# Minibinder variants against an Alistipes UpxY family transcription antiterminator

The target is a UpxY family transcription antiterminator from Alistipes, possibly a single domain of it.

Target sequence: MSQCMEEERLVWYVMRFLYNRKSDTRDRLDKASVETFVPMRCEIKNRNGKKIRAYVPVIWDLLFVHSTEKVLAPFLEADNYFQYRYRRGGRQAEPLIIPDSQMEQFINAVKGSERPIYFTPQELNIDKGTRIRIHGGPFDGIEGIFMKVKGAKAKRLVIELPNTLAVAVEVNPDLIEILSE

Starting binder: MELEIVKSEKYEKIGKKLVKEYLAKGTKKRSPFKIIGEDLFEVFRPGNELLVFKNNVLVYYEKLQ

Predicted complex (target, then binder):
């Protein structure tokens, strides 16, 4: 008789993880087949007069994890550098969760872009942009805000995760559908 | 990749107070919370460091001896 696992749904947790500390939690999560995502950027550092290319996390303490509280509990108990991020839920704190559809769009945009540009929520005024949907190509079906952003000459598709991070990616203008209110 | 602290004199004072309260309790809790107005404050202690976040933005840091 097979067991039903209907009660536990995978969600994306926005975790706090300190990358510049010695911790094996990312390796342990990987061995447990827990899906994670880390937005990365390329930095060129000057080290003793020599330029060194490095890929570093965009945010110094951010790790996305697709899992359940039950699965994550032992990892949190074992590692003081690994914690939930929280938002205010009335008079108490609640873990910060990203809906699967929003997270999938964000990941697809990052992975489909050659030169993603990242912004914190405070850096963007998305009210000035136009809502769009993409038809075709690597971003097929993705919805976001089409707007001018710092660091790009042409308008970009902006995909925002609540209270966390946004990414701006180049899109083919021929694939754009403008969404009315 | 360095710690990124968003400095505010108001929230630095709150952070110092929360750290003092945390240390005085001798708590083993990983992330004690305090709601002040609309803001969620969290004290996080990874090892010998104390970090205070205001709505997930680092506003106070202290390294223990």

All structures and binding outcomes described here are computational predictions, and none comes from an assay.

## The central strands and the loop at position 30

F44N+G47L is predicted to bind much worse than the starting design, the first baseline. Binder F44, on strand 2, lies against target R16, L18, N80, Y81 and Q83, while loop residue G47 only grazes target Y81. The variant has no reliable pose. Losing the broad aromatic face is a plausible cause, but the two mutations cannot be separated.

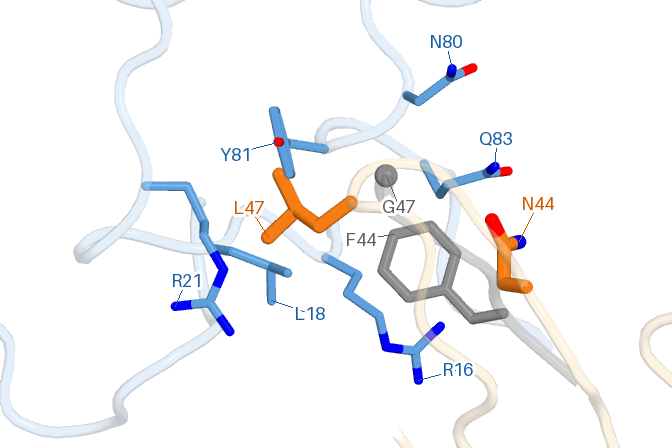
F44N+G47L is overlaid on the baseline pose near target R16, L18 and Y81, with old side chains gray, new ones orange and target residues blue. These views use one predicted model apiece and draw its polar contacts as dashes; only those that persist from model to model count as bonds in the text.

R30Y is expected to hurt severely. The binder's loop arginine hydrogen-bonds to the backbone of target L76 and rests against L76 and Q83. With tyrosine the complex cannot be placed with confidence, which suggests that a rigid ring cannot replace a flexible, charged hydrogen-bond donor here.

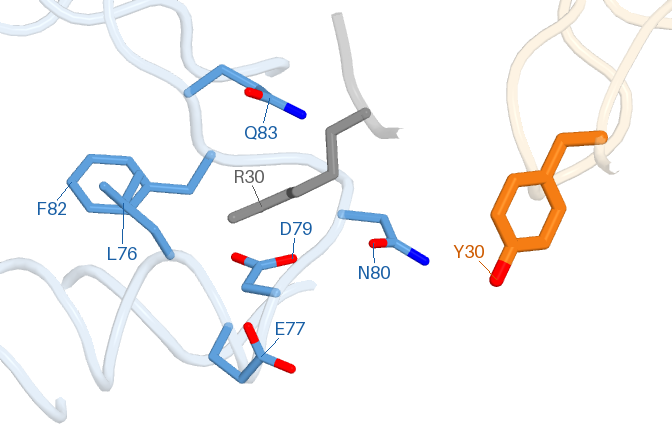
R30Y is overlaid on the baseline pose near target L76, N80 and Q83.

F53R is predicted to be strongly deleterious. Binder F53, on strand 3, contacts target R16 and W60, and the variant yields no dependable binding mode. Arginine probably fails by putting a positive charge beside target R16, where an aromatic ring is well suited.

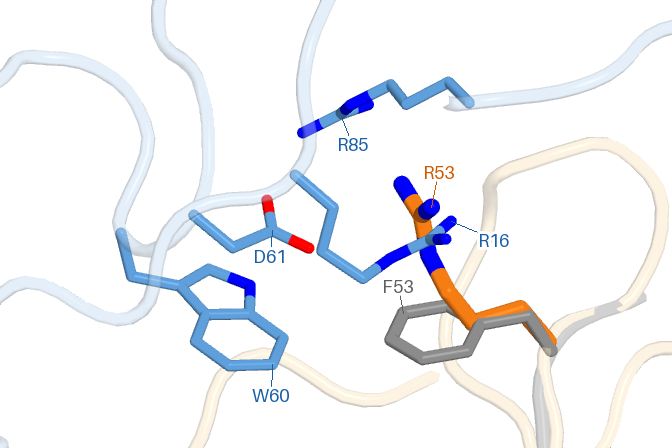
F53R is overlaid on the baseline pose near target R16, W60 and D61.

## The helix and the surface around target Y81

K20E is predicted to bind better and becomes the baseline. Neither residue at this position in binder helix 1 touches the target consistently, and binder F44 loses its contact with target N80, so the contacts do not explain the gain. The added negative charge may suit the arginine-rich target surface from a distance.

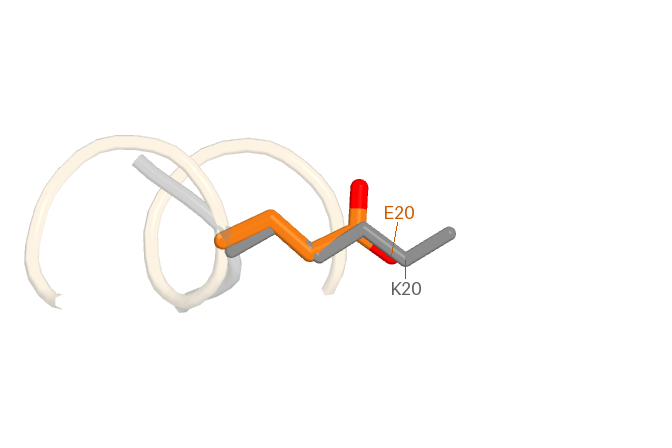
K20E is shown, with no target residue close enough to be drawn.

R30N+S31K is expected to hurt badly. In the baseline, binder R30 hydrogen-bonds to the backbones of target L76, D79 and F82, and binder S31 to target Q83. No credible pose remains after the change. Asparagine may be too short and lysine too long to keep these bonds.

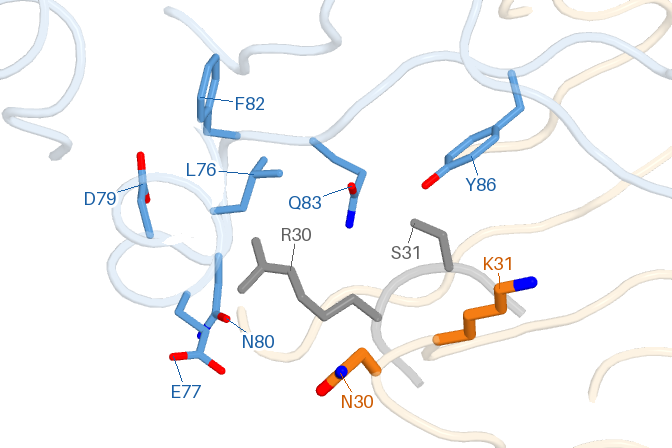
R30N+S31K is overlaid on the baseline pose near target L76, D79, F82 and Q83.

R30L+F44Y+F53W is predicted to bind worse. Binder L30 cannot make the arginine's hydrogen bonds and has no lasting target contact. Binder Y44 keeps the phenylalanine's partners and adds hydrogen bonds to the backbones of target L18 and Y81, while binder W53 retains target R16 but loses W60. The new bonds apparently do not offset the losses.

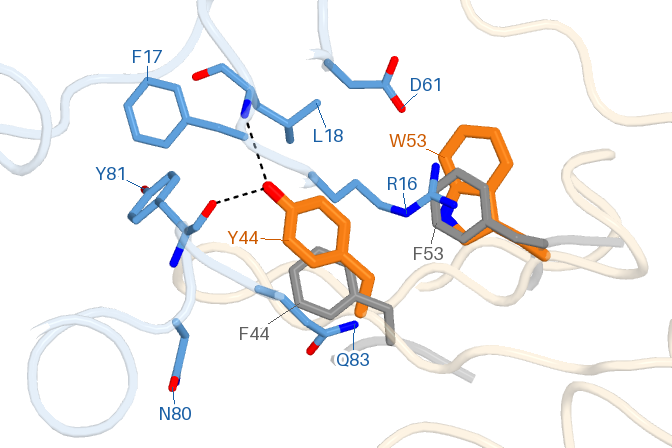
F44Y+F53W is shown near target R16, L18, D61 and Y81.

For F44Q, the prediction is much worse binding. The binder ring that covers target R16, L18, Y81 and Q83 gives way to a flexible amide, and the pose becomes uncertain. This single mutation points to a need for a large, mostly nonpolar side chain.

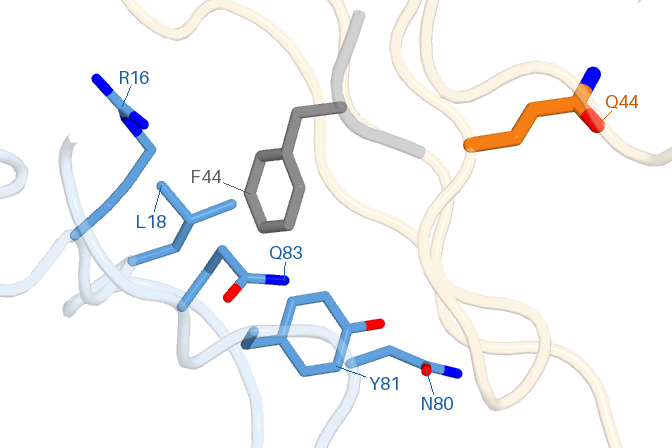
F44Q is overlaid on the baseline pose near target R16, L18, Y81 and Q83.

## The surface around target W60

L3M+L51F is predicted to be beneficial, and both mutations join the baseline. Binder M3, in the N-terminal loop, lies against target W60 as leucine does. On strand 3, binder F51 keeps W60 and also reaches target L18. Fuller coverage of this hydrophobic patch may outweigh the loss of two binder R30 hydrogen bonds and the salt bridge from binder E38 to target R88, although neither mutation is tested alone.

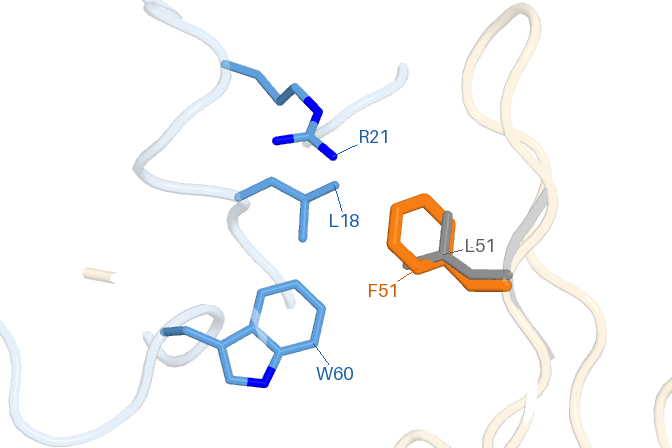
L51F is shown near target L18, R21 and W60.

M3P+K25L+F53Y is predicted to bind far worse. Binder P3 still touches target W60, and helix position 25 has no stable target contact with either residue. Binder Y53 keeps target R16 and gains a hydrogen bond to target D61, but both it and binder L58 lose W60. Poorer coverage of the tryptophan may contribute.

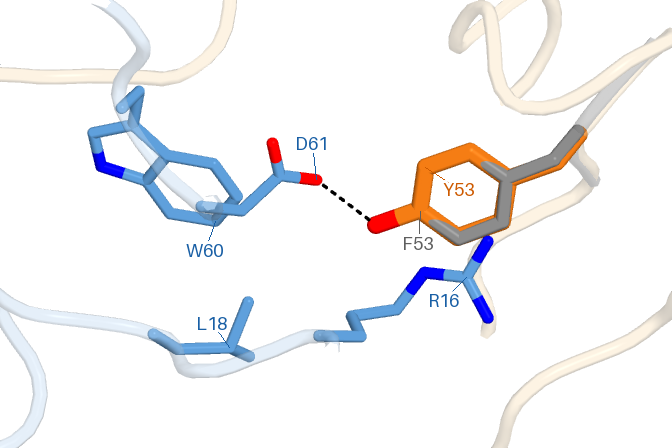
F53Y is shown near target R16, W60 and D61.

M3L+V57K is expected to hurt considerably. The restored binder L3 contacts target W60, as methionine does. On strand 4, binder K57 settles against target Q122, which valine only brushes, and neighboring binder L58 loses W60. These modest shifts do not readily account for so large a decline.

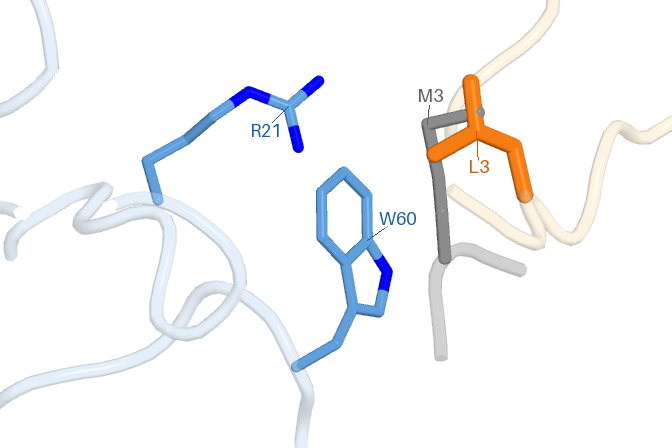
M3L is shown near target R21 and W60.

## Strand 1 and the binder loops

F33R+K34F+V57K is predicted to bind better, and all three mutations carry forward. On strand 1, binder R33 keeps the phenylalanine's contact with target Y86, possibly as a cation–π interaction, but gives up target A93. Position 34 has no persistent target contact before or after, and binder K57 only grazes target T120. Elsewhere, binder R30 and S31 gain hydrogen bonds to target N80 and Q83, respectively, while binder F53 loses target W60. The better-anchored loop may explain the gain, but no single mutation can be credited. V57K is evidently tolerated in this combination.

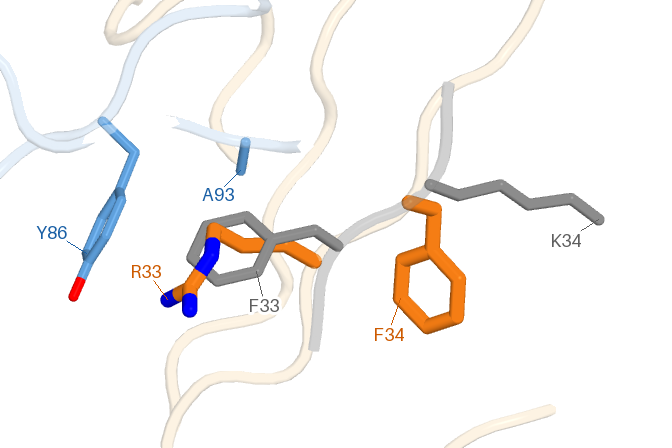
F33R+K34F is shown near target Y86 and A93.

E4Y+R33H is predicted to be highly deleterious. Binder loop residue E4 rests on target W60, whereas Y4 finds no steady partner, and binder H33 touches target A93 instead of Y86. Binder M1 also loses target N20 and P57, and binder R30 loses its hydrogen bond to target N80. The interface appears to loosen in several places.

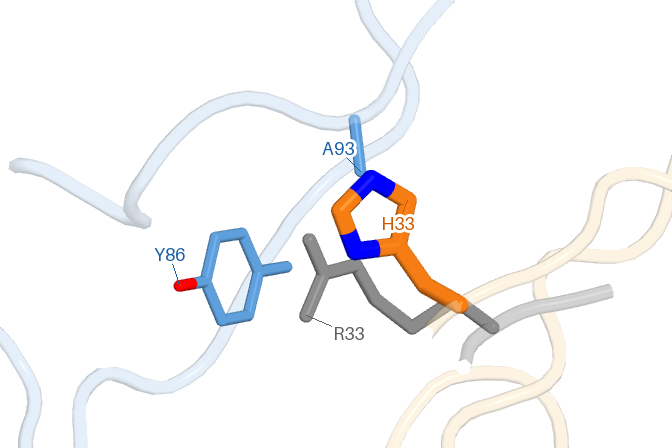
R33H is shown near target Y86 and A93.

P46T is expected to hurt markedly. Both residues in this binder loop contact target N80 and Y81, and a threonine hydrogen bond to N80 replaces the one made by the proline backbone. However, binder S31 and E42 both lose their hydrogen bonds to target Q83. Proline's rigidity may hold the surrounding groups in position.

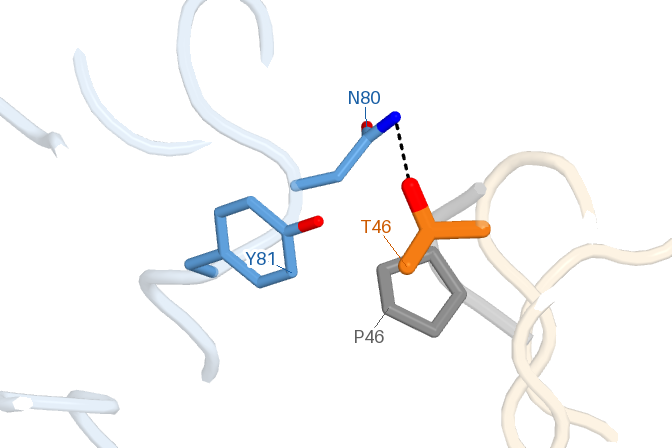
P46T is shown near target N80 and Y81.

E2D is predicted to be neutral, and the baseline keeps E2. Either acidic residue in the binder's N-terminal loop only skims target N20 and W60, so shortening the side chain probably changes little.

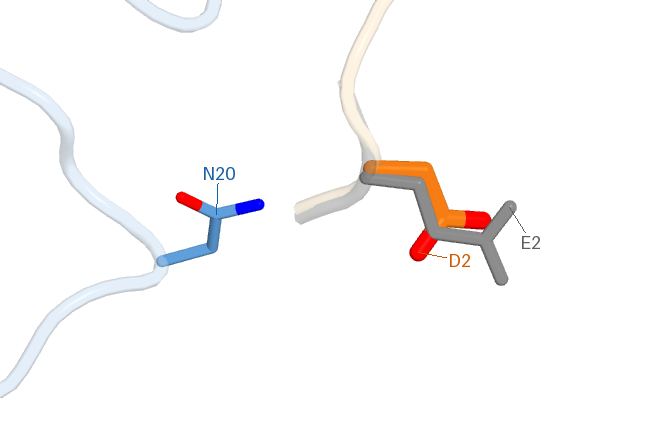
E2D is shown near target N20.

## The aromatic core and its neighbors

E4F+F44Y is predicted to bind much worse. Binder F4 keeps the glutamate's contact with target W60. Binder Y44 retains target R16 and Q83, trades its packing on Y81 for L18, and hydrogen-bonds to the backbone of target N80, while binder R30 loses its own bond to N80. The hydroxyl may disturb this polar arrangement, although E4F could also be responsible.

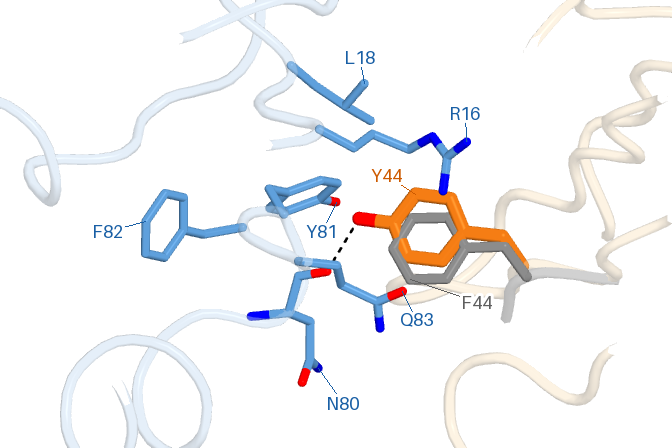
F44Y is shown near target R16, L18, N80 and Q83.

G37N+F44M is expected to hurt substantially. Binder loop residue G37 lightly touches target R88, and N37 makes no consistent contact. Binder M44 keeps target Y81 and Q83 but exchanges R16 for L18. Binder F51 also loses target W60, and binder M1 its backbone hydrogen bond to target N20, suggesting that the disturbance spreads.

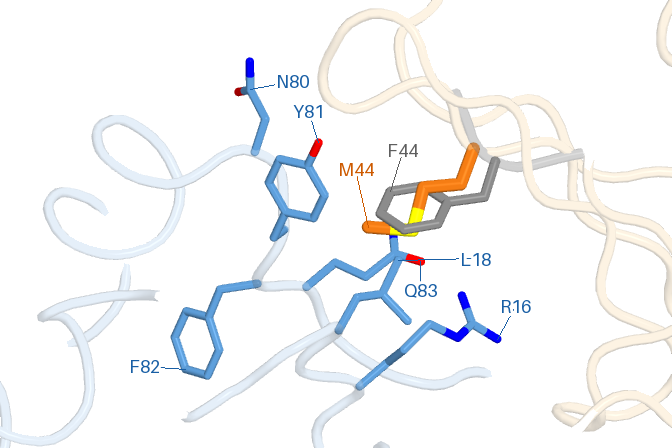
F44M is shown near target R16, L18, Y81 and Q83.

F44M alone is predicted to bind worse, though less severely than with G37N. Binder M44 again swaps target R16 for L18, and binder F51 again loses target W60, despite a salt bridge regained between binder E38 and target R88. Hydrophobicity thus seems insufficient at position 44, where a flat ring can lie against the target arginine. The comparison also suggests that G37N carries its own cost.

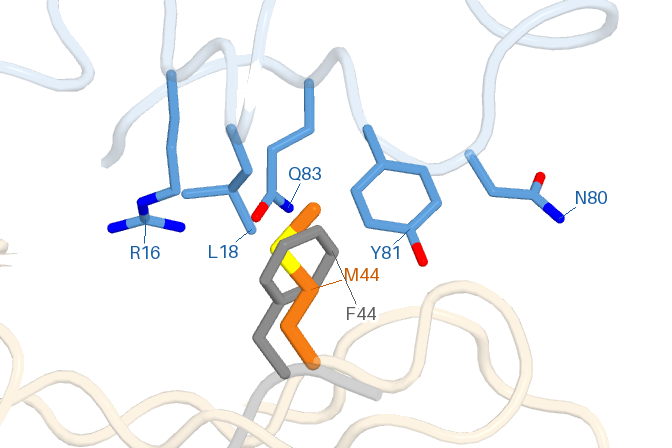
F44M is shown near target R16, L18 and Y81.

E4L+F51I+Y61R is predicted to be strongly deleterious. In the baseline, binder E4 contacts target W60, binder F51 spans target L18, W60 and Y81, and binder Y61 on strand 4 just reaches target R21. The variant has no trustworthy pose. Isoleucine may be too small to span the patch, and the new arginine may repel target R21, but their contributions are unresolved.

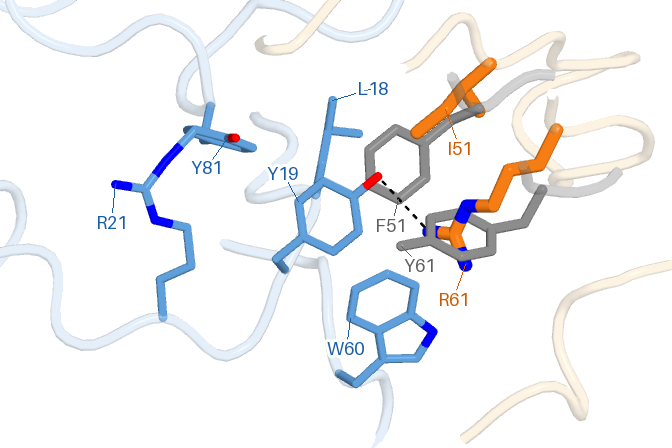
F51I+Y61R is shown near target L18, R21, W60 and Y81.

## The final design and the target's preferences

The best design carries L3M+K20E+F33R+K34F+L51F+V57K. It has a confidently modelled interface and is predicted to bind far better than the start.

Final binder: MEMEIVKSEKYEKIGKKLVEEYLAKGTKKRSPRFIIGEDLFEVFRPGNELFVFKNNKLVYYEKLQ

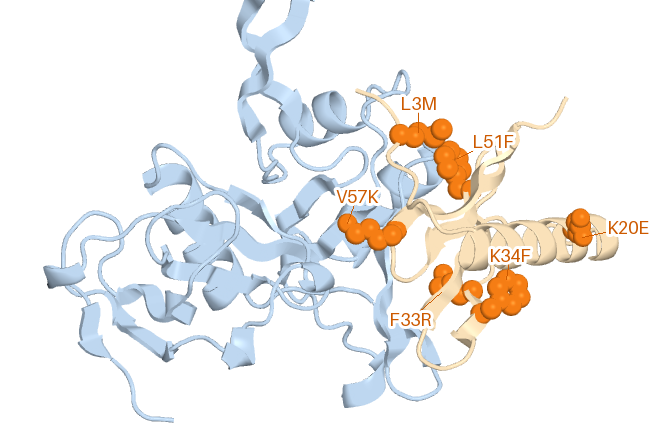
The final complex shows the target in pale blue, the binder in pale orange and the side chains that differ from the start as orange spheres.

The predictions favor a core of binder phenylalanines: F44 against target R16, Y81 and Q83, F53 against R16, and F51 across L18, W60 and Y81. Single mutations support the first two, while the case for F51 rests on combined changes. Binder M1, M3, E4 and L58 cover more of target W60, and the nonpolar binder I35 and L40 lie along the target stretch from Y86 to A93.

Around this core, the predictions favor a long hydrogen-bond donor at binder position 30 and a rigid proline at 46, both next to target N80. The final model also pairs binder E42 and E49 with target R16 and R21, respectively, and has hydrogen bonds from binder S31 to target Q83 and from binder N56 to target R16 and Y86. Binder R33 against target Y86 is favored only as part of a combination, and glutamate is preferred to lysine at position 20, away from the interface.

The predictions argue against glutamine or methionine at binder position 44, positive charge at 53, tyrosine at 30 and threonine at 46. They also give no support to adding a hydroxyl to F44 or F53: every such variant gains a hydrogen bond, yet, with its accompanying mutations, is predicted to bind worse.